# Mutating a minibinder against a Caulobacter hemerythrin-like protein

The target was a hemerythrin-like domain-containing protein from Caulobacter.

Target sequence: MHSEAVWRGPRPDPELSVEELADELFENHAILMDSVTDILVDVRVLAARRTAKDPIVEALATGLARLKAELAAHLGNETRLVLSRRMPGRGPGWTAVAPELRAEHDRLRQQAKALIGLATTPRHGPCTRAIAQRLERLRLDFEEDLFVEERIALPRILAVHIGA

Starting binder sequence: SPMGRGLGRFLLSFSAEELAADPGLRDAVITFLASAVEGDPETFTREELEAMSAAELRRKVKERYERSQR

All structures and binding effects described here were computed, and confirming them would take experiments.

## Charged side chains along the binder's helices

The first design changed binder Gly4 to Asp in helix 1 and Asp27 to Glu in helix 3. Predicted affinity increased. Gly4 had only grazed target Asp23, whereas Asp4 formed a salt bridge with target Arg86. Binder Glu27, one methylene longer than Asp, rested against target Arg80, which the shorter side chain had hardly reached. Binder Met3 also gained contact with target Val82, and binder Arg5 paired with target Asp23. Both new side chains put a negative charge near an arginine, so either could have helped. Both were carried forward.

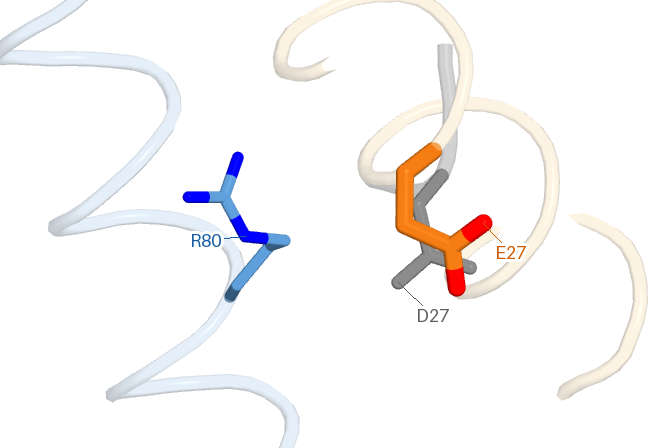
Binder Asp27 to Glu beside target Arg80, with the old side chain in gray, the new one in orange and the target in blue. In every panel, a dashed line is a polar contact in that particular model; the description keeps to bonds found in a majority of the models.

Next, binder Arg9 to Ala was tried in helix 1, and predicted affinity decreased sharply. Arg9 had formed a salt bridge with target Glu27 and lain against target Ala30, but alanine scarcely reached either. Arginine offers both a positive tip and a hydrocarbon stem, and this single mutation suggested that its reach to the target's acidic surface mattered a great deal. Arg9 was retained.

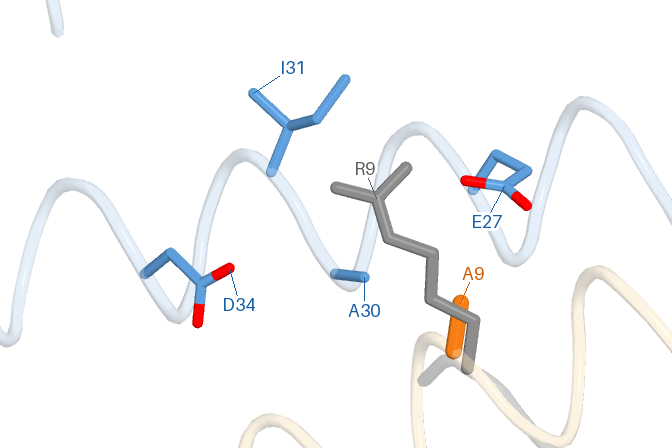
Binder Arg9 to Ala, with target Glu27, Ala30, Ile31 and Asp34.

With binder Glu18 to Asp in helix 2, predicted affinity was higher. Both residues formed a salt bridge with target Lys68, so the contacts did not explain the gain. One possibility is that the shorter side chain had less freedom to lose when held in the pair. This became the best design so far.

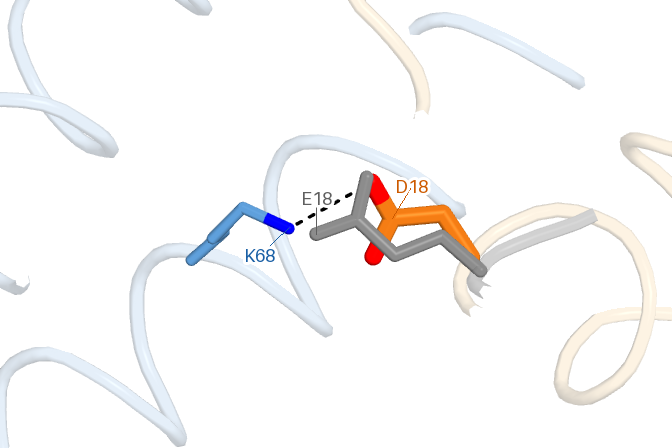
Binder Glu18 to Asp next to target Lys68.

## Helix 1 and the loop that follows it

Binder Met3 to Thr in helix 1 was combined with Phe14 to Gln in the following loop. Predicted affinity was far lower, and the binder could not be placed reliably on the target. Met3 had nestled among target Glu19, Ala22, Val82, Arg86 and Ile162, with a hydrogen bond between its backbone and that of Glu19. Phe14 had covered target Met33 and Ala72. Putting polar residues at two largely nonpolar contacts probably weakened the interface, though their shares could not be separated. Neither mutation was kept.

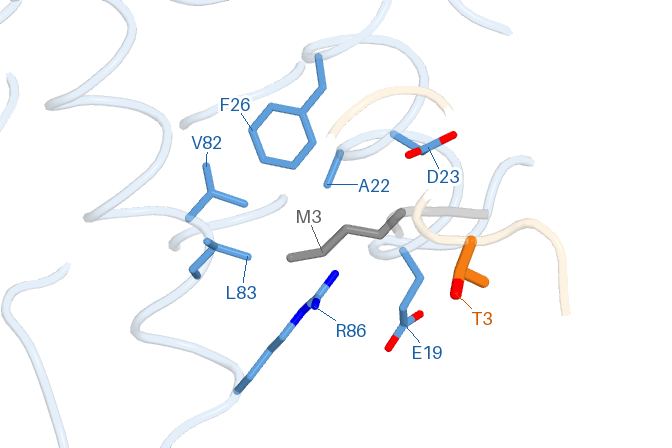
Binder Met3 to Thr among target residues including Glu19, Ala22, Phe26, Val82 and Arg86.

Another design paired binder Gly6 to Leu with Arg9 to Lys, both in helix 1. Predicted affinity decreased steeply, and no dependable binding arrangement emerged. The backbone of Gly6 had hydrogen-bonded to target Asp23, a close approach that may have left no room for leucine. In the best design so far, Arg9 touched target Ala30 and paired with target Asp34. Lysine preserves the charge but is shorter and offers fewer hydrogen bonds, so either mutation could have been responsible. Both were discarded.

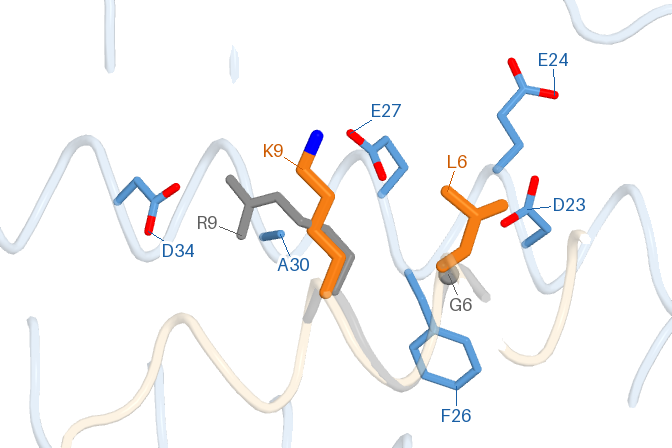
Binder Gly6 to Leu and Arg9 to Lys, overlaid on the earlier design's pose, near target Asp23, Glu27, Ala30 and Asp34.

Binder Met3 to Val came with Ser13 to Glu, at the far end of helix 1. This design had much lower predicted affinity. Of methionine's target partners, the short, branched valine kept only Glu19. Glu13 made fuller contact with target Ala30 and Met33 than serine had, but brought its negative charge close to target Asp34. Binder Asp4 likewise ended up near target Asp23, and binder Pro2 and Phe14 lost contacts. Poorer packing and charge repulsion were both plausible causes, and the design was set aside.

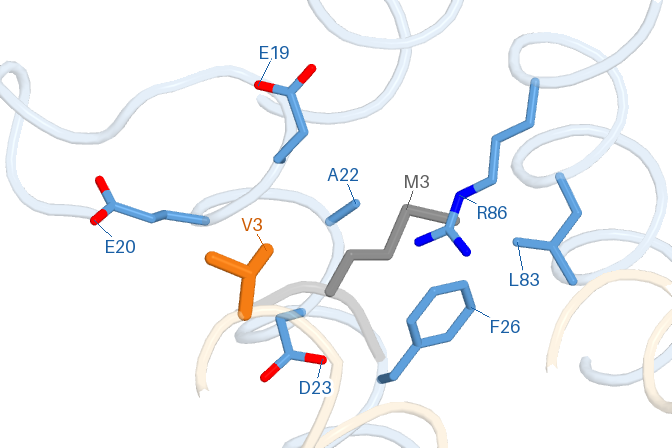
Binder Met3 to Val, with target residues including Glu19, Ala22, Asp23 and Arg86.

Binder Met3 to Phe was then tested alone, and predicted affinity decreased greatly. The ring touched all of methionine's target partners plus Phe26 and Leu83, but the backbone hydrogen bond to target Glu19 was absent. Touching more residues does not guarantee a better fit. A rigid ring may have sat awkwardly in a space to which flexible methionine could adapt. Met3 stayed.

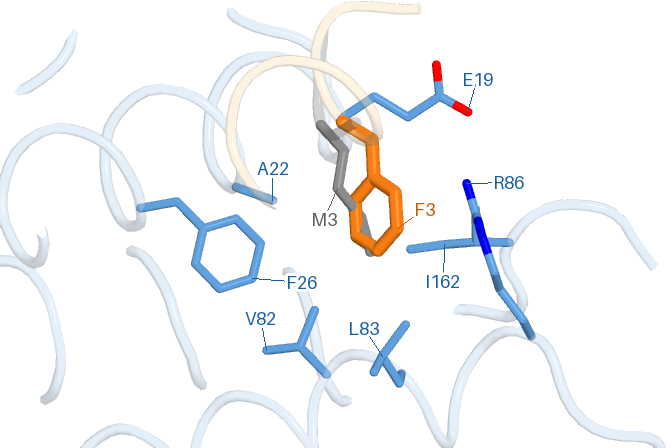
Binder Met3 to Phe amid target Glu19, Ala22, Phe26, Val82, Leu83, Arg86 and Ile162.

The next design carried binder Met3 to Gln and, in helix 2, Asp18 to Trp. Its predicted affinity was far lower, and its position on the target was uncertain. Glutamine is about as long as methionine, but its amide is costly to bury without hydrogen-bond partners. Tryptophan could not replace the salt bridge from Asp18 to target Lys68. Either could account for the result, and neither was adopted.

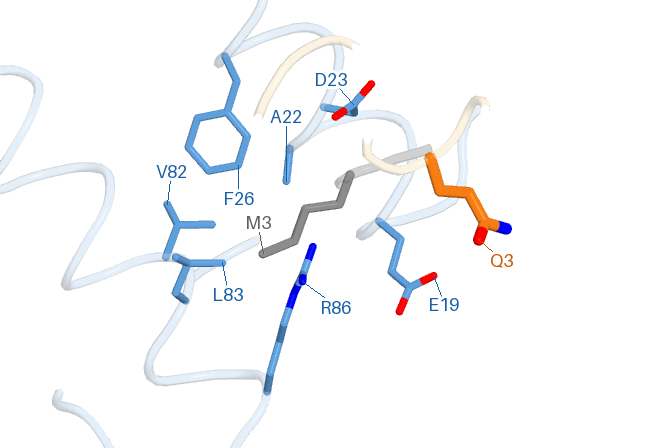
Binder Met3 to Gln, with nearby target residues including Ala22, Phe26, Val82 and Arg86.

Changing binder Pro2 to Asn, at the start of helix 1, decreased predicted affinity. Proline had leaned on target Glu19, Glu20 and Asp23, while asparagine only brushed Glu19 and Asp23. Neighbouring binder Met3 also traded its packing against target Glu19 for Asp23. Proline's compact, constrained ring may have helped seat the end of the helix, and it was retained.

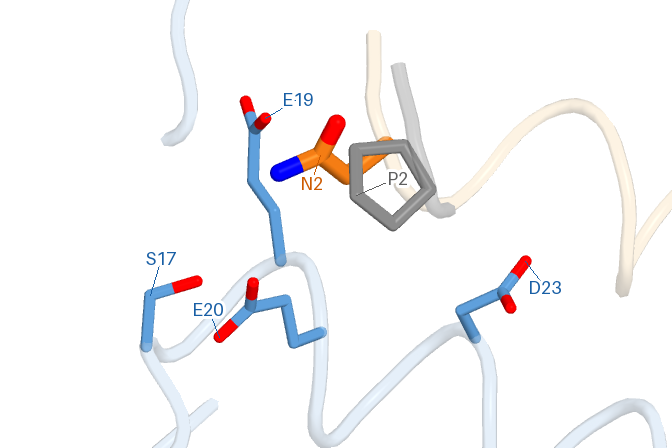
Binder Pro2 to Asn near target Ser17, Glu19, Glu20 and Asp23.

For binder Met3 to Asp on its own, predicted affinity was much lower. The modelled complex was too uncertain for new contacts to be read. Aspartate would put a short, charged group where methionine had met target Ala22, Val82 and Ile162, with the acidic target Glu19 and Asp23 close by. The positive charge of target Arg86 apparently could not compensate, and the mutation was dropped.

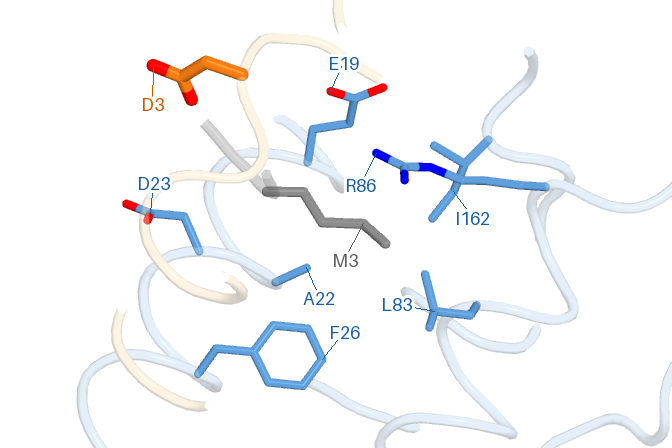
Binder Met3 to Asp, superimposed on the earlier design's pose, with target residues including Glu19, Asp23, Arg86 and Ile162.

Binder Met3 to Trp and Phe14 to Tyr were introduced together. A large decrease in predicted affinity followed, with no trustworthy placement of the binder. Tryptophan may have been too bulky for methionine's site, in keeping with the phenylalanine result. However, tyrosine also added a hydroxyl to the ring that had faced target Met33 and Ala72, so the cause remained open. The best design so far was unchanged.

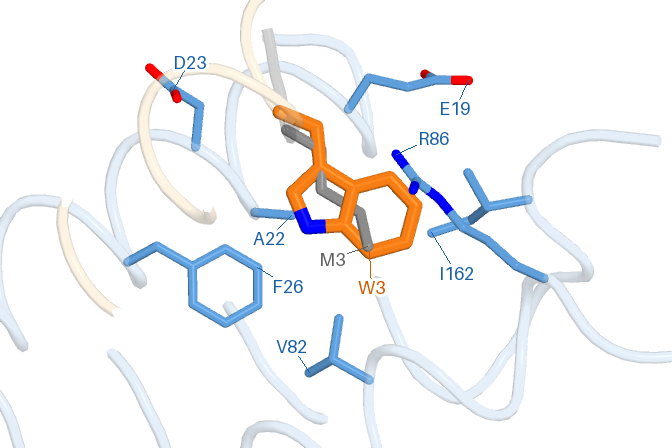
Binder Met3 to Trp, with target residues including Ala22, Phe26, Val82, Arg86 and Ile162.

The following design changed binder Phe14 to Ile in the loop and Ala16 to Glu in helix 2. Predicted affinity increased. Ile14 kept the contacts with target Met33 and Ala72, so these did not require an aromatic ring. Position 16 made no lasting contact with the target before or after. Nearby, binder Ser15 gained a hydrogen bond to target Lys68, and binder Ser13 and Asp18 settled against target Ala30 and Ala69, respectively, although binder Pro2 and Met3 gave up some contact. The loop may have found a better seat, but neither mutation could be credited alone. Both were carried forward.

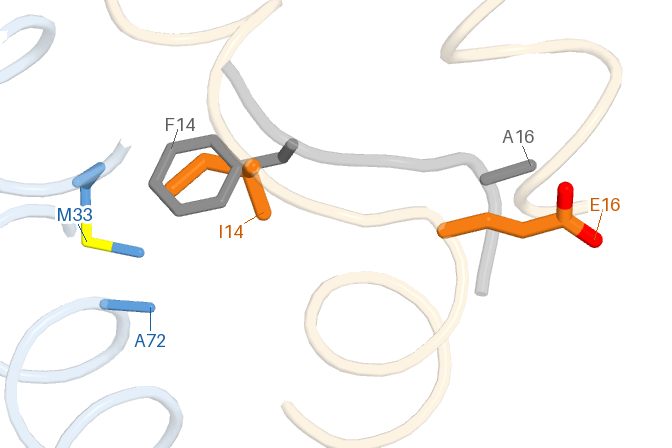
Binder Phe14 to Ile and Ala16 to Glu, with target Met33 and Ala72.

## Helix 3 alongside the loop and helix 1

Binder Gly6 to Lys in helix 1 was paired with Gly24 to Tyr in helix 3. Predicted affinity was far lower, and the binder had no well-defined position. These glycines had made backbone hydrogen bonds to target Asp23 and Arg80, respectively. Lysine might seem a natural partner for an aspartate, but where the backbone itself approaches the target, a large side chain can force the surfaces apart. Such crowding would fit both designs that replaced Gly6, though neither tested it alone. Both glycines stayed.

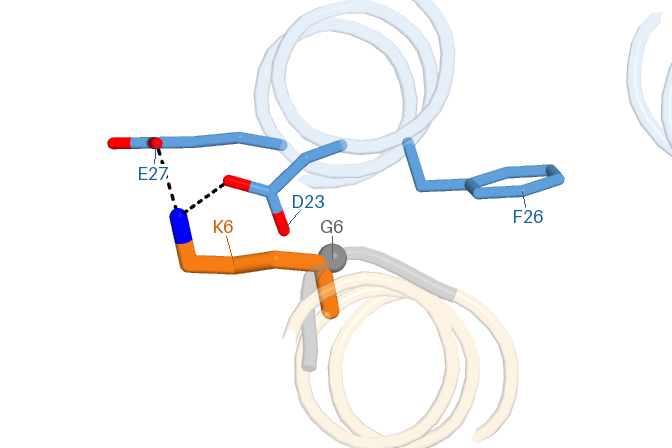
Binder Gly6 to Lys near target Asp23, Phe26 and Glu27.

In the loop, binder Ile14 to Val and Ser15 to Gln left predicted affinity about the same. The smaller valine no longer held on to target Met33 and Ala72. Gln15 preserved the hydrogen bond to target Lys68 and reached target Thr37, while binder Glu17 gained a salt bridge to that same lysine. The gains and losses may have cancelled, and the mutations were not taken forward.

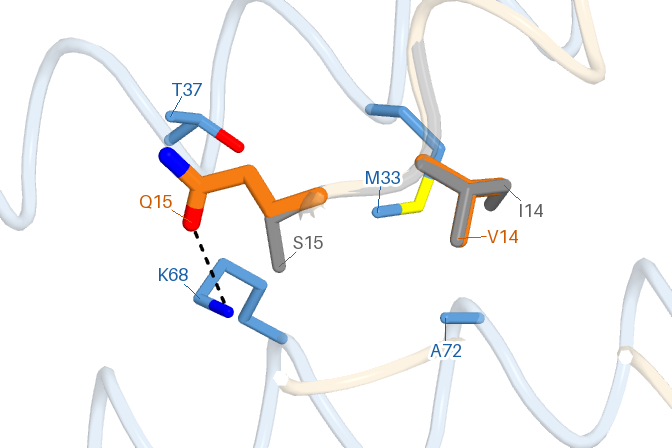
Binder Ile14 to Val and Ser15 to Gln, with target Met33, Thr37, Lys68 and Ala72.

Binder Ser15 to Thr was then combined with Leu25 to Asn in helix 3. Predicted affinity was essentially unchanged. Threonine retained a hydroxyl and the hydrogen bond to target Lys68, and also lay against that residue. Leu25 had covered target Ala72 and Ala73, whereas Asn25 hydrogen-bonded to the backbone of Ala72. Binder Asp18 lost touch with target Ala69, as did binder Thr31 with target Leu83. A polar residue seemed tolerable at position 25 in this combination, but the best design so far stood.

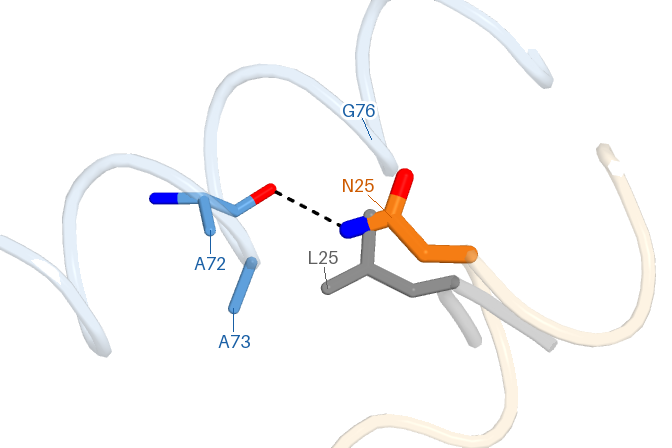
Binder Leu25 to Asn beside target Ala72, Ala73 and Gly76.

With binder Phe10 to Ile in helix 1 and Leu25 to Trp, predicted affinity decreased sharply. Phe10 had spanned target Phe26, His29, Ala30, Met33 and Leu75, and isoleucine fell short of the last two. Trp25 spread across target Ala72, Leu75, Gly76 and Thr79 and hydrogen-bonded to the Ala72 backbone, yet binder Ile14 and Ser15 lost their target contacts. The smaller residue at position 10 may have left a gap, or the tryptophan may have displaced the loop. Neither was kept.

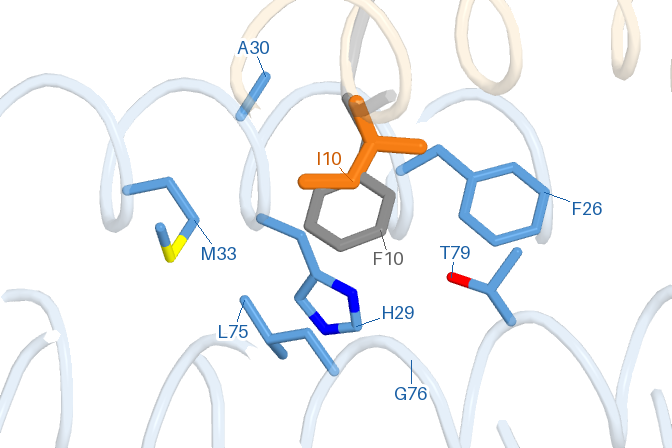
Binder Phe10 to Ile among target residues including Phe26, His29, Ala30, Met33 and Leu75.

When binder Pro2 to Tyr was tried alone, predicted affinity was lower. Proline had sat against target Glu19 and Glu20, while the much larger tyrosine only skimmed target Glu19 and Asp23. As with asparagine, the likely loss was proline's snug fit at the start of the helix. Pro2 remained.

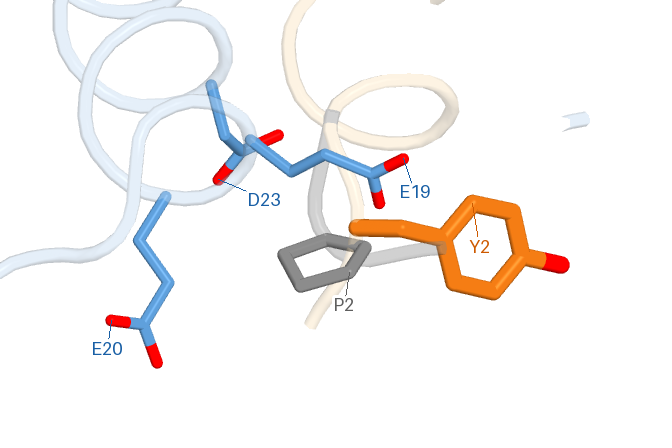
Binder Pro2 to Tyr near target Glu19, Glu20 and Asp23.

## The whole interface

The best design overall carried Gly4 to Asp, Phe14 to Ile, Ala16 to Glu, Glu18 to Asp and Asp27 to Glu. Its predicted affinity was far higher than that of the starting binder, and its interface was modelled with confidence.

Final binder sequence: SPMDRGLGRFLLSISEEDLAADPGLREAVITFLASAVEGDPETFTREELEAMSAAELRRKVKERYERSQR

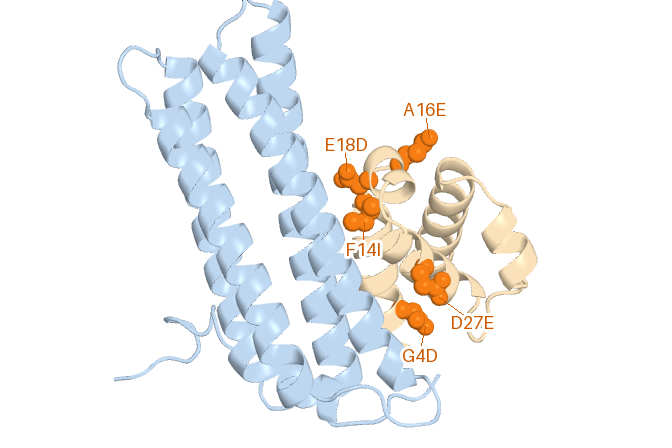
The final complex, with the target in pale blue, the binder in pale orange and side chains that differ from the start as orange spheres.

The predictions favored a nonpolar face on binder helix 1 and its loop: flexible Met3 among target Ala22, Val82 and Ile162, Leu7 against target Phe26 and Leu83, Phe10 reaching target Met33 and Leu75, and a hydrophobic residue such as Ile14 over target Met33 and Ala72. The case for methionine was strongest, since Leu7 was never varied and positions 10 and 14 changed only alongside other mutations.

Around that face, they favored complementary charges: binder Arg9 toward target Glu27 and Asp34, and binder Asp4, Asp18 and Glu27 toward target Arg86, Lys68 and Arg80, respectively. They also favored proline at binder position 2 and, less certainly, glycine at positions 6 and 24, where the backbone met the target. Binder position 15 accepted several side chains able to hydrogen-bond to target Lys68.

On these predictions, the changes to avoid were trimming binder Arg9 to alanine, replacing Pro2, and putting a rigid ring or an acid in place of Met3. The paired mutations also cautioned against short or polar residues at position 3, bulk at the two glycines, a smaller residue at position 10 and an acid close to target Asp34.